Editing a nanobody against a RelE/ParE family toxin

The target was a type II toxin-antitoxin system RelE/ParE family toxin from Micrococcales.

Target sequence: MTFAWREHDEAHEELRAAVHWYEDKREGWGDSIADAVESAVDSILDPSISWGFYRGRRRTPQVYSRSVAGFPFDIIYLLIDGEVYIVAYAHERRHPGYWEHRVKG

Starting nanobody, numbered sequentially rather than by an antibody scheme: EVQLVESGGGVVQPGGSLRLSCAASGFIFYIRAMYWYRQAAGIERELIASISYSGSTDYADSVKGRFTISRDNSENTMYLQMNSLRAEDTGLYYCVKAKKPRPRSLDDPDPDHWGQGTLVTVSS

Predicted starting complex, target first:
Amino acid sequence: MTFAWREHDEAHEELRAAVHWYEDKREGWGDSIADAVESAVDSILDPSISWGFYRGRRRTPQVYSRSVAGFPFDIIYLLIDGEVYIVAYAHERRHPGYWEHRVKG
Amino acid sequence: EVQLVESGGGVVQPGGSLRLSCAASGFIFYIRAMYWYRQAAGIERELIASISYSGSTDYADSVKGRFTISRDNSENTMYLQMNSLRAEDTGLYYCVKAKKPRPRSLDDPDPDHWGQGTLVTVSS
Repeated sequence: MTFAWREHDEAHEELRAAVHWYEDKREGWGDSIADAVESAVDSILDPSISWGFYRGRRRTPQVYSRSVAGFPFDIIYLLIDGEVYIVAYAHERRHPGYWEHRVKG
Repeated sequence: EVQLVESGGGVVQPGGSLRLSCAASGFIFYIRAMYWYRQAAGIERELIASISYSGSTDYADSVKGRFTISRDNSENTMYLQMNSLRAEDTGLYYCVKAKKPRPRSLDDPDPDHWGQGTLVTVSS
């Protein structure tokens, strides 16, 4: 059984824009990041796979991250009411914590 | 687990219309291309329409001008509006997830996961 999940509207736009950006740079690159992100999300949603703390830090509420293999992005997420909530597809060059307004608490 | 569930098939008279739906789950719908395929008895599956992650569409000549593919990313749903139906449109219609976000041409498709199909019968 896998987690149910949802994403913040700003995260949705980040991923859509990232896929578009890579595909615009070279045909097929959008495919590659899409595959990598989906693989990372599948791992997040698998309850048998442990989660890593965002920047290794304890927080309230706890925030987790998972790297997107082969791309300079991290998926930033947390657990709310038994459901995974993806708050960002964060490019590594973005200011750390730029997404914090998307998290309640 | 990828799940694709087609609905909206049925029996219709020639010249009639049907709207097919495909409910998608188990993958990130809005970054994937989607296809409609159909299969008449004794014939290979035919790719009839594609829609990219960004909404760009393409159609087989056999349905161009009569069928419209669309998607609602907020509902994880793809549609096929079929107008001016003909007897040769009879067949099992499949919702198909592409492996990649952008379909190649209709001549080089990349199907990944298939629905069970919904039956469309065009008869007088």

All structures and outcomes described here were predicted by computer, and none was tested in the laboratory.

The first mutant, Y30L in CDR1, was predicted to diminish binding greatly. In the starting design, which served as the baseline, the binder's Tyr30 hydrogen-bonded to the target's Glu7 and lay against Glu7, His12, Leu15 and Arg16, spanning a strand and a helix. Leucine has neither a flat ring nor a hydroxyl, so either loss could have mattered. The mutant could not be placed reliably on the target, which left its contacts unknown, and Tyr30 was kept.

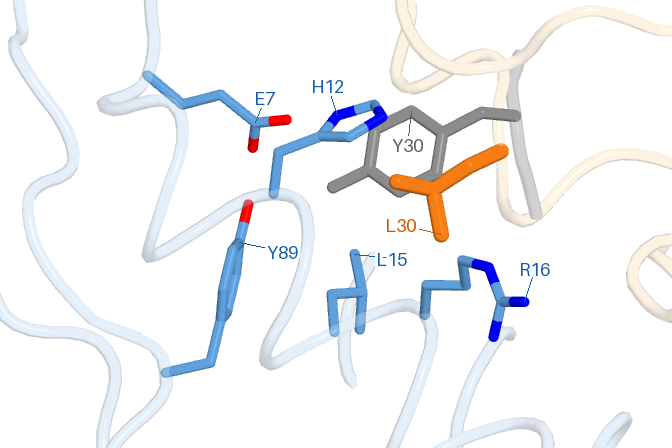
Y30L is shown with the old side chain in gray, the new one in orange, and the target's Glu7, His12, Leu15, Arg16 and Tyr89 in blue. Here and below, any dashes link polar atoms that lie close in one sampled model; the text follows the consensus of the predictions, so the two can differ.

With D107L in CDR3, predicted affinity stayed about the same. Neither the aspartate nor the leucine made lasting contact with the target, which probably explained why trading a charge for a hydrophobic group mattered so little. The edit was not carried forward.

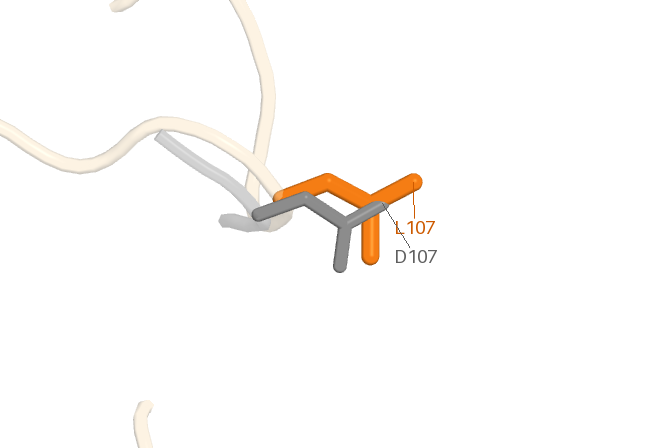
D107L is shown, with no target residue near enough to draw.

K100R, also in CDR3, was expected to leave affinity essentially unchanged. The binder's Lys100 rested against the target's Asp31 and formed a salt bridge with it. Arginine kept the contact without the bridge, suggesting that this particular ion pair was dispensable, at least while a positive side chain remained nearby. The baseline retained lysine.

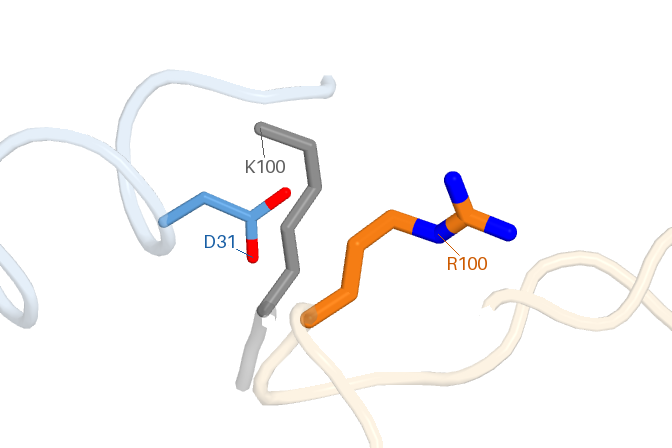
K100R is shown beside the target's Asp31.

The CDR3 edits K100D and P101Y together were predicted to diminish binding. The binder's Asp100 put a negative charge next to the target's Asp31, replacing an attraction with a likely repulsion. At position 101, proline had touched the target's Val19, Gly30, Asp31 and Ala34, whereas tyrosine gave up the last two for His20 and Glu23. The binder's Tyr53 also exchanged its contact with the target's Val19 for one with Arg16. Charge reversal was a plausible cause, but its effect could not be separated from that of the bulky ring. Both edits were dropped.

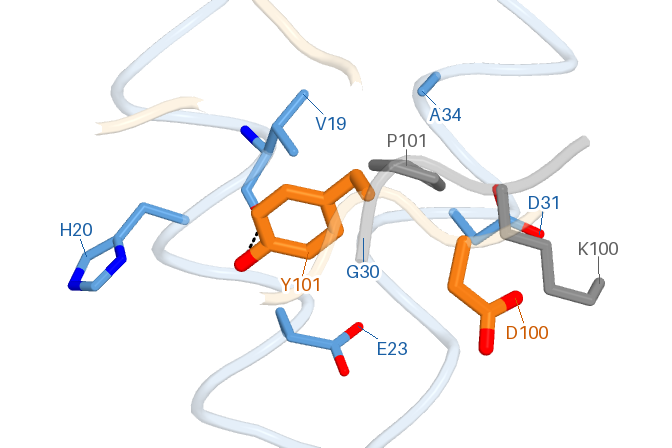
K100D and P101Y are shown with the target's Val19, His20, Glu23, Gly30, Asp31 and Ala34.

K97D, at the base of CDR3, decreased predicted affinity. The binder's Lys97 had only grazed the target's Glu38, and aspartate made no persistent contact. So faint a contact hardly explained the result, although a charge reversal near an acidic surface might have been unfavorable at a distance. Lys97 stayed.

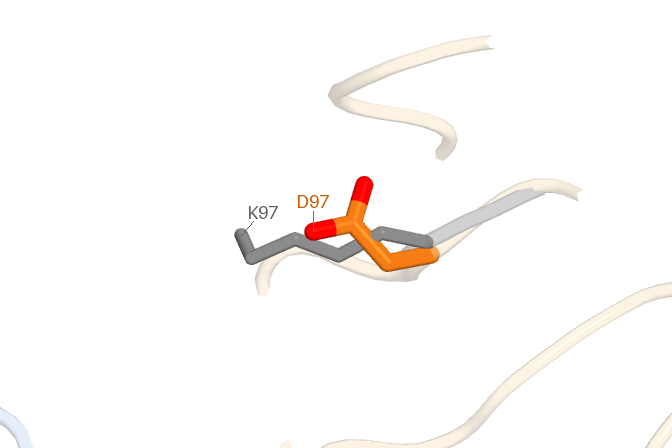
K97D is shown with the old binder laid onto the new pose and no target residue close enough to draw.

Combining K100Y and R104S in CDR3 was expected to reduce affinity sharply. The baseline's Lys100 had paired with the target's Asp31, while its Arg104 had no regular partner. The mutant gave no trustworthy model of the complex, so new contacts could not be read. Removing two positive charges from a loop facing acidic residues may have been costly, but neither edit could be blamed alone, and neither was kept.

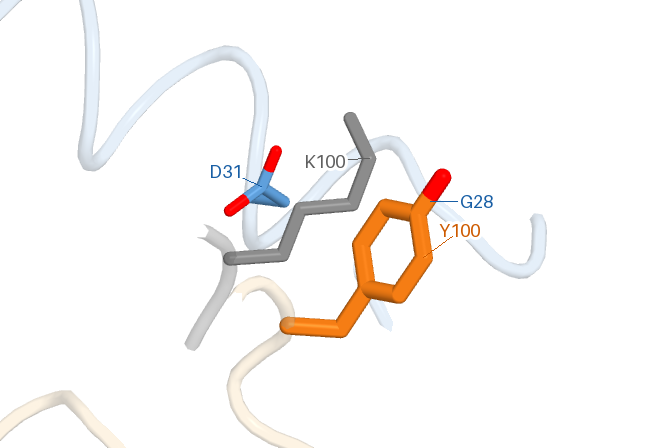
K100Y is shown near the target's Gly28 and Asp31.

For the mutant carrying Y30H in CDR1 and R104Y in CDR3, predicted affinity decreased. The binder's His30 hydrogen-bonded to the target's Glu7 and His12 and still lay against His12, Leu15 and Arg16, but it lacked tyrosine's packing against Glu7. Position 104 had no stable contact before or after. The smaller ring may have been an incomplete substitute for tyrosine, though the lost charge at 104 could also have contributed. The starting design remained the baseline.

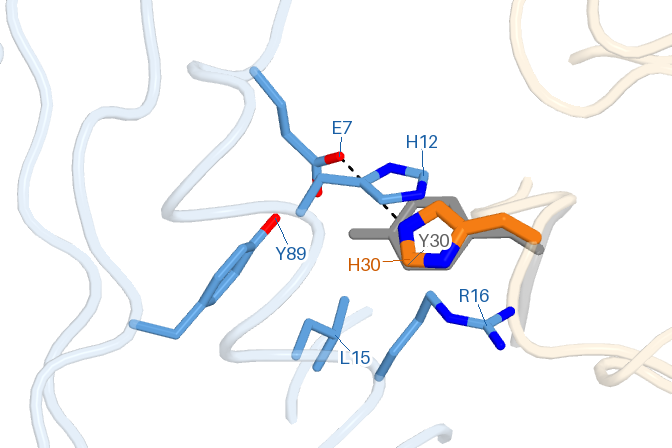
Y30H is shown among the target's Glu7, His12, Leu15, Arg16 and Tyr89.

S54D in CDR2 was predicted to boost binding. The binder's Ser54 had made no lasting contact, and aspartate just reached the target's Arg16, a positive residue on a largely acidic face. The nanobody also shifted, so that its Arg32 gained a salt bridge to the target's Asp31 and its Arg104 came against the target's Glu27. The benefit may have come from this repositioning as much as from attraction to Arg16. This mutant became the baseline.

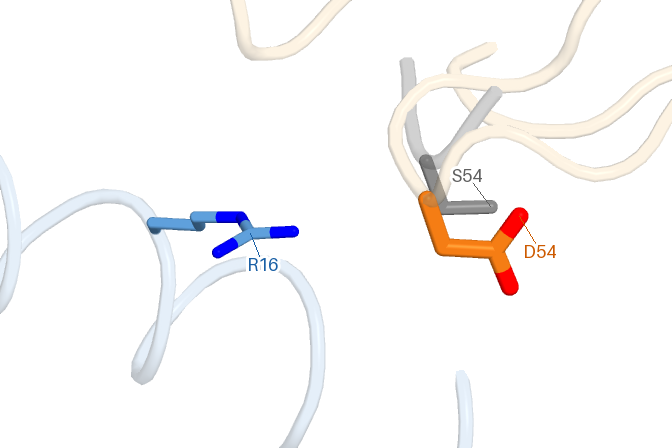
S54D is shown with the target's Arg16.

On this background, K100R again left predicted affinity about level. In the shifted complex, the binder's Lys100 only brushed the target's Glu27 and Asp31. Arginine settled against Asp31, and the binder's Tyr53 picked up a contact with the target's Arg16. These additions apparently counted for little, and the edit was set aside.

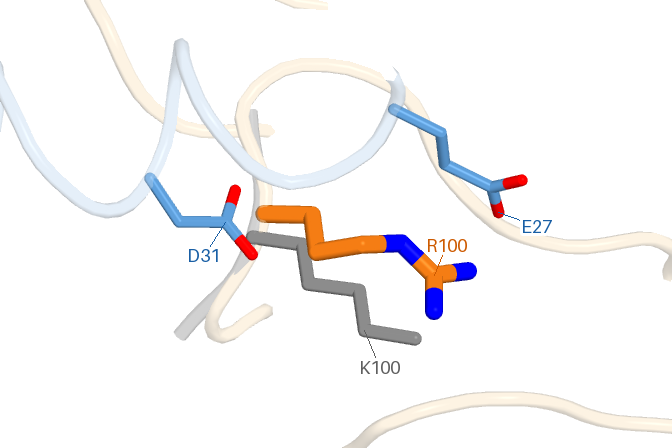
K100R is shown with the target's Glu27 and Asp31.

Pairing Y53S in CDR2 with K100R was expected to enhance affinity. The binder's Tyr53 had leaned on the target's Val19 and His20 and hydrogen-bonded to His20, and the much smaller serine preserved just the hydrogen bond. The binder's Arg100 now lay against the target's Glu27 in a salt bridge, and its Arg102 gained packing and a hydrogen bond with the target's His20. Less favorably, the binder's Pro101 lost touch with the target's Asp31, and its Asp108 approached the like-charged Glu27 of the target.

Because K100R alone had been neutral on the same baseline, the gain appeared to require Y53S, either by itself or in cooperation with the arginine. Removing the ring perhaps gave CDR3 room to approach the target's His20. Both edits joined S54D in the baseline.

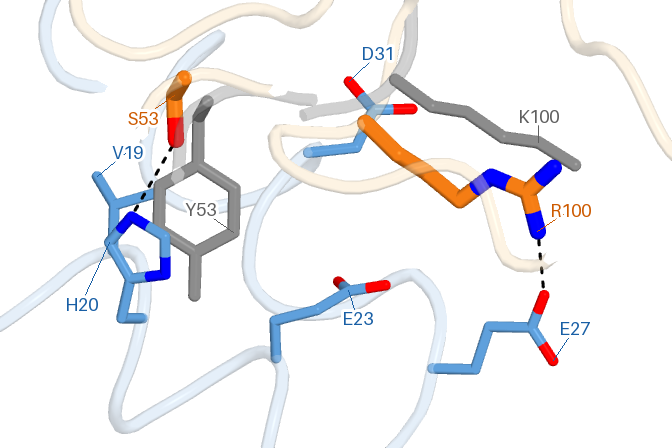
Y53S and K100R are shown with the target's Val19, His20, Glu23, Glu27 and Asp31.

With P101L in CDR3, predicted affinity increased. The binder's Pro101 had touched the target's Val19, Glu23 and Gly30. Leucine held these contacts, extended to His20 and Asp31, and added a backbone hydrogen bond with Asp31. Unlike proline, leucine has a backbone NH to donate, and its branched side chain probably filled this helical surface better. The binder's Arg100 moved from the target's Glu27 to Asp31, giving up its salt bridge, and the binder's Arg32 lost its bridge to Asp31. The improved fit seemed to outweigh those losses, and P101L was carried forward.

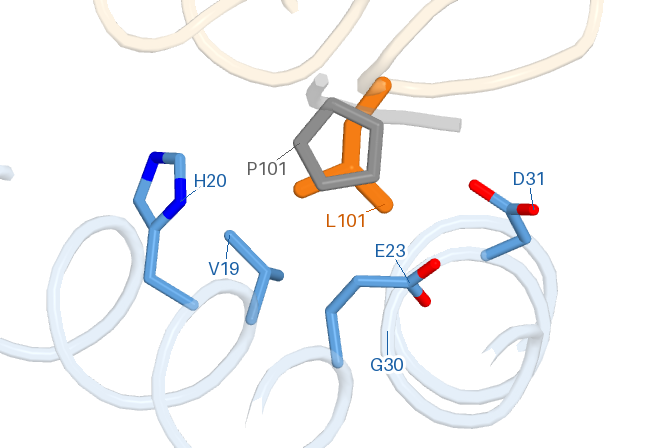
P101L is shown against the target's Val19, His20, Glu23, Gly30 and Asp31.

The CDR3 pair L106F and P111V was predicted to have little effect on binding. Neither position engaged the target consistently in the baseline or the mutant, so the new hydrophobic side chains presumably had no target surface to bury. The baseline stood.

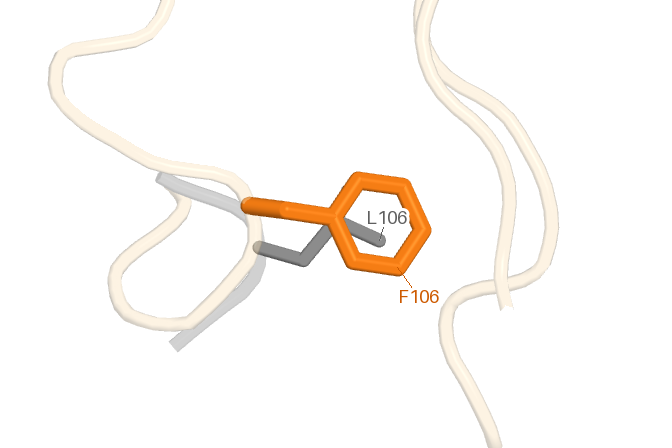
L106F is shown, with no target residue within drawing range.

P111V alone likewise left expected affinity much as it was. Valine, like the proline before it, found no regular partner on the target. Replacing a CDR3 proline was therefore not helpful in itself, and the edit was not adopted.

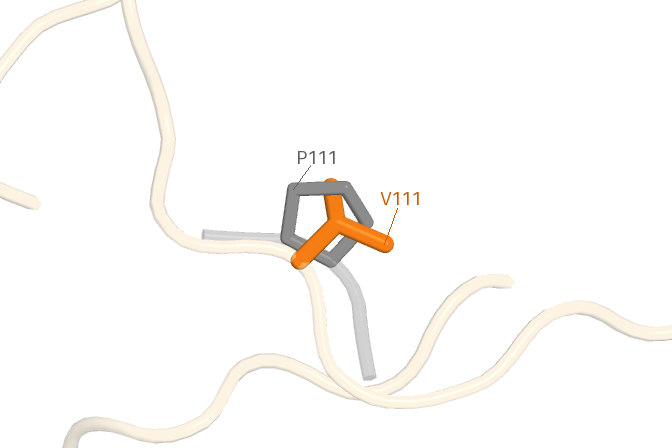
P111V is shown, with no target residue close enough to include.

Y30N in CDR1 was expected to reduce affinity greatly. Asparagine touched and hydrogen-bonded to the target's His12, but lost tyrosine's contacts with Glu7, Leu15 and Arg16. The interface loosened elsewhere too: the binder's Arg32, Ser53 and Arg100 lost interactions with the target's Ala34, His20 and Asp31, respectively. A short polar side chain apparently could not replace a ring that reached across this site, so tyrosine remained.

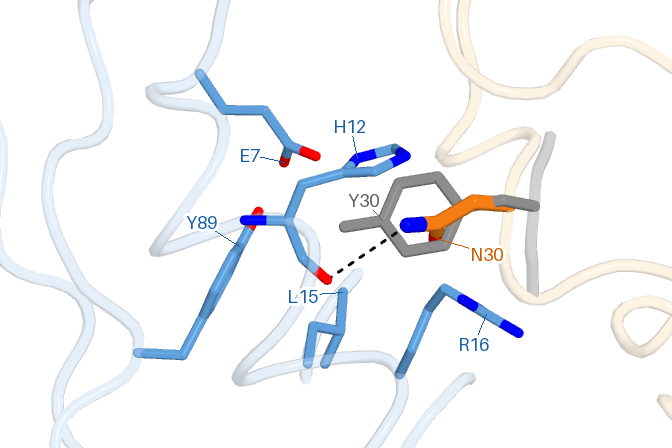
Y30N is shown with the target's Glu7, His12, Leu15, Arg16 and Tyr89.

After R104K in CDR3, predicted affinity held steady. The binder's Arg104 by now formed a salt bridge with the target's Glu27, and lysine formed one too. Either positive side chain seemed to serve, and the baseline kept arginine.

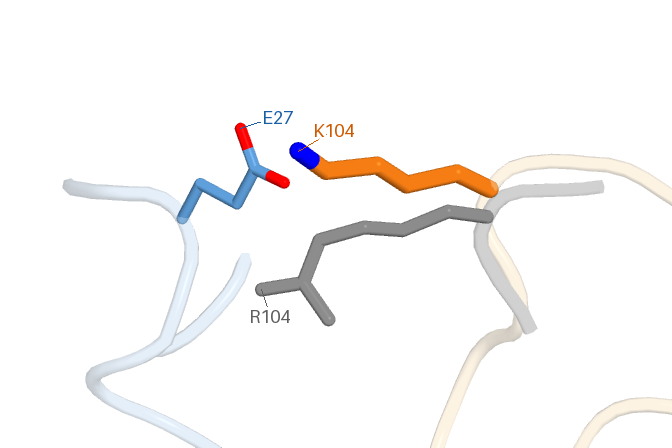
R104K is shown beside the target's Glu27.

Y30V in CDR1 brought a large decrease in predicted affinity. Valine still met the target's His12 and Arg16 but reached neither Glu7 nor Leu15, and the binder's Leu101 came away from the target's Val19. The binder's Ser53 and Asp54 gained backbone hydrogen bonds with the target's Arg16, and its Arg102 gained packing against the target's His20, but these did not compensate. Taken with the leucine, histidine and asparagine mutants, this suggested that the site favored tyrosine's combination of length, aromatic surface and polar tip. The edit was discarded.

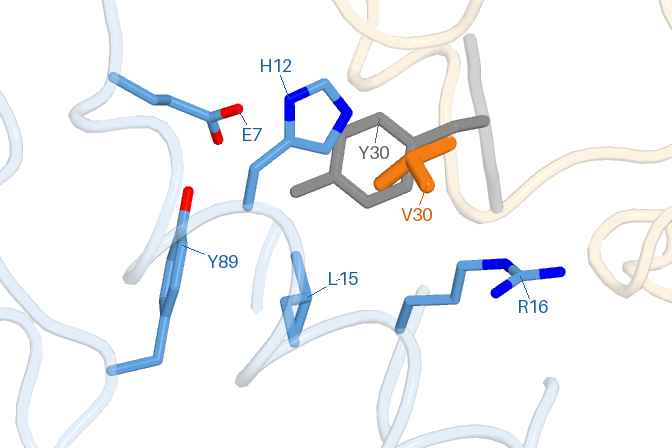
Y30V is shown near the target's Glu7, His12, Leu15, Arg16 and Tyr89.

I28Y in CDR1 was predicted to diminish binding severely. The binder's Ile28 nestled against the target's Trp5, Leu15 and Glu38, with a backbone hydrogen bond to Glu38. Tyrosine retained all of this, reached Val37, Val41 and Tyr89 on the target, and hydrogen-bonded to Tyr89. However, the binder's Tyr30 and Ile31 both lost contact with the target's Leu15. The larger ring may have made its new contacts by prying its neighbors off that hydrophobic patch, so judging this residue in isolation would have been misleading. Ile28 was retained.

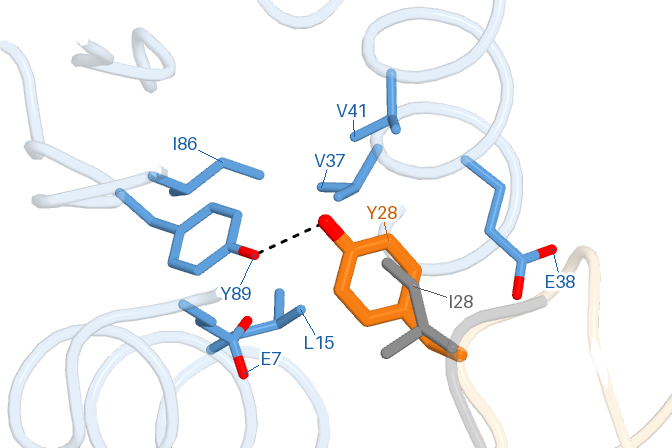
I28Y is shown among the target's Glu7, Leu15, Val37, Glu38, Val41, Ile86 and Tyr89.

With L101A in CDR3, predicted affinity decreased steeply. Alanine preserved the backbone hydrogen bond with the target's Asp31 but lost leucine's packing against Val19, His20, Glu23, Gly30 and Asp31. The binder's Arg102 also traded its hydrogen bond to the target's His20 for a packing contact. The backbone bond alone was evidently insufficient, and leucine's advantage over both alanine and proline probably depended on the space it filled. Leucine stayed.

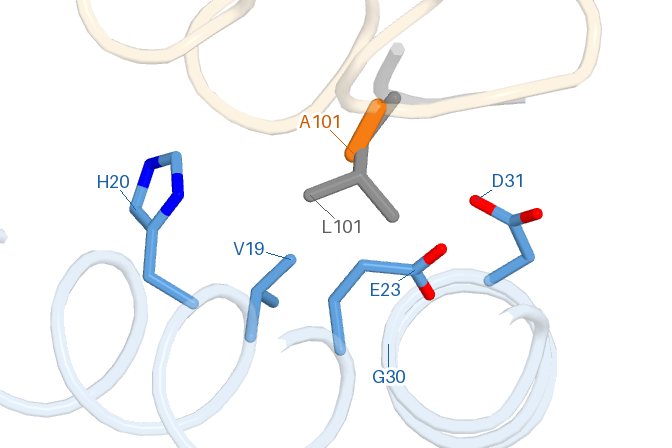
L101A is shown against the target's Val19, His20, Glu23, Gly30 and Asp31.

The best design overall carried Y53S, S54D, K100R and P101L. Its predicted affinity was far higher than that of the starting nanobody, and its interface was modelled with confidence.

Final sequence: EVQLVESGGGVVQPGGSLRLSCAASGFIFYIRAMYWYRQAAGIERELIASISSDGSTDYADSVKGRFTISRDNSENTMYLQMNSLRAEDTGLYYCVKAKRLRPRSLDDPDPDHWGQGTLVTVSS

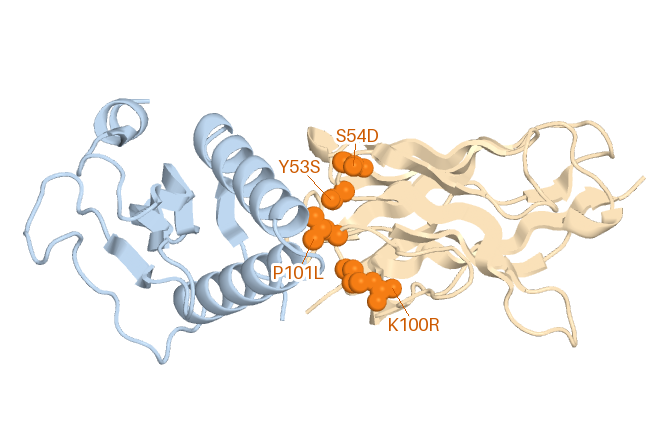
The whole final complex is shown with the target in pale blue, the binder in pale orange, and the side chains that differ from the start as orange spheres.

Against this target, the predictions favored close hydrophobic packing from CDR1 and CDR3. In CDR1, that meant isoleucine at 28 against the target's Trp5 and Leu15, and tyrosine at 30 stretching from the target's His12, Leu15 and Arg16 to Glu7. The binder's Ile31, which was never varied, covered the target's Leu15, Val19 and Ala34. In CDR3, they favored leucine at 101, filling the space between the target's Val19 and Gly30 while making a backbone hydrogen bond with Asp31.

Around this core, the favored design matched the target's charges. Its Arg32 paired with the target's Asp35 and Glu38, and its Arg102 with the target's Asp24, though neither arginine was tested by an edit. Lysine or arginine suited binder positions 100 and 104, near the target's Asp31 and Glu27. In CDR2, the predictions preferred aspartate at 54 near the target's Arg16 and, with arginine at 100, a small serine at 53 that kept the hydrogen bond to the target's His20.

The predictions argued against smaller side chains at 30, a bulky ring at 28 and trimming 101 to alanine. Mutants that removed positive charge from CDR3 also lost predicted affinity, although only K97D tested this alone. The edits at 106, 107 and 111, which made no lasting contact with the target, offered no predicted gain.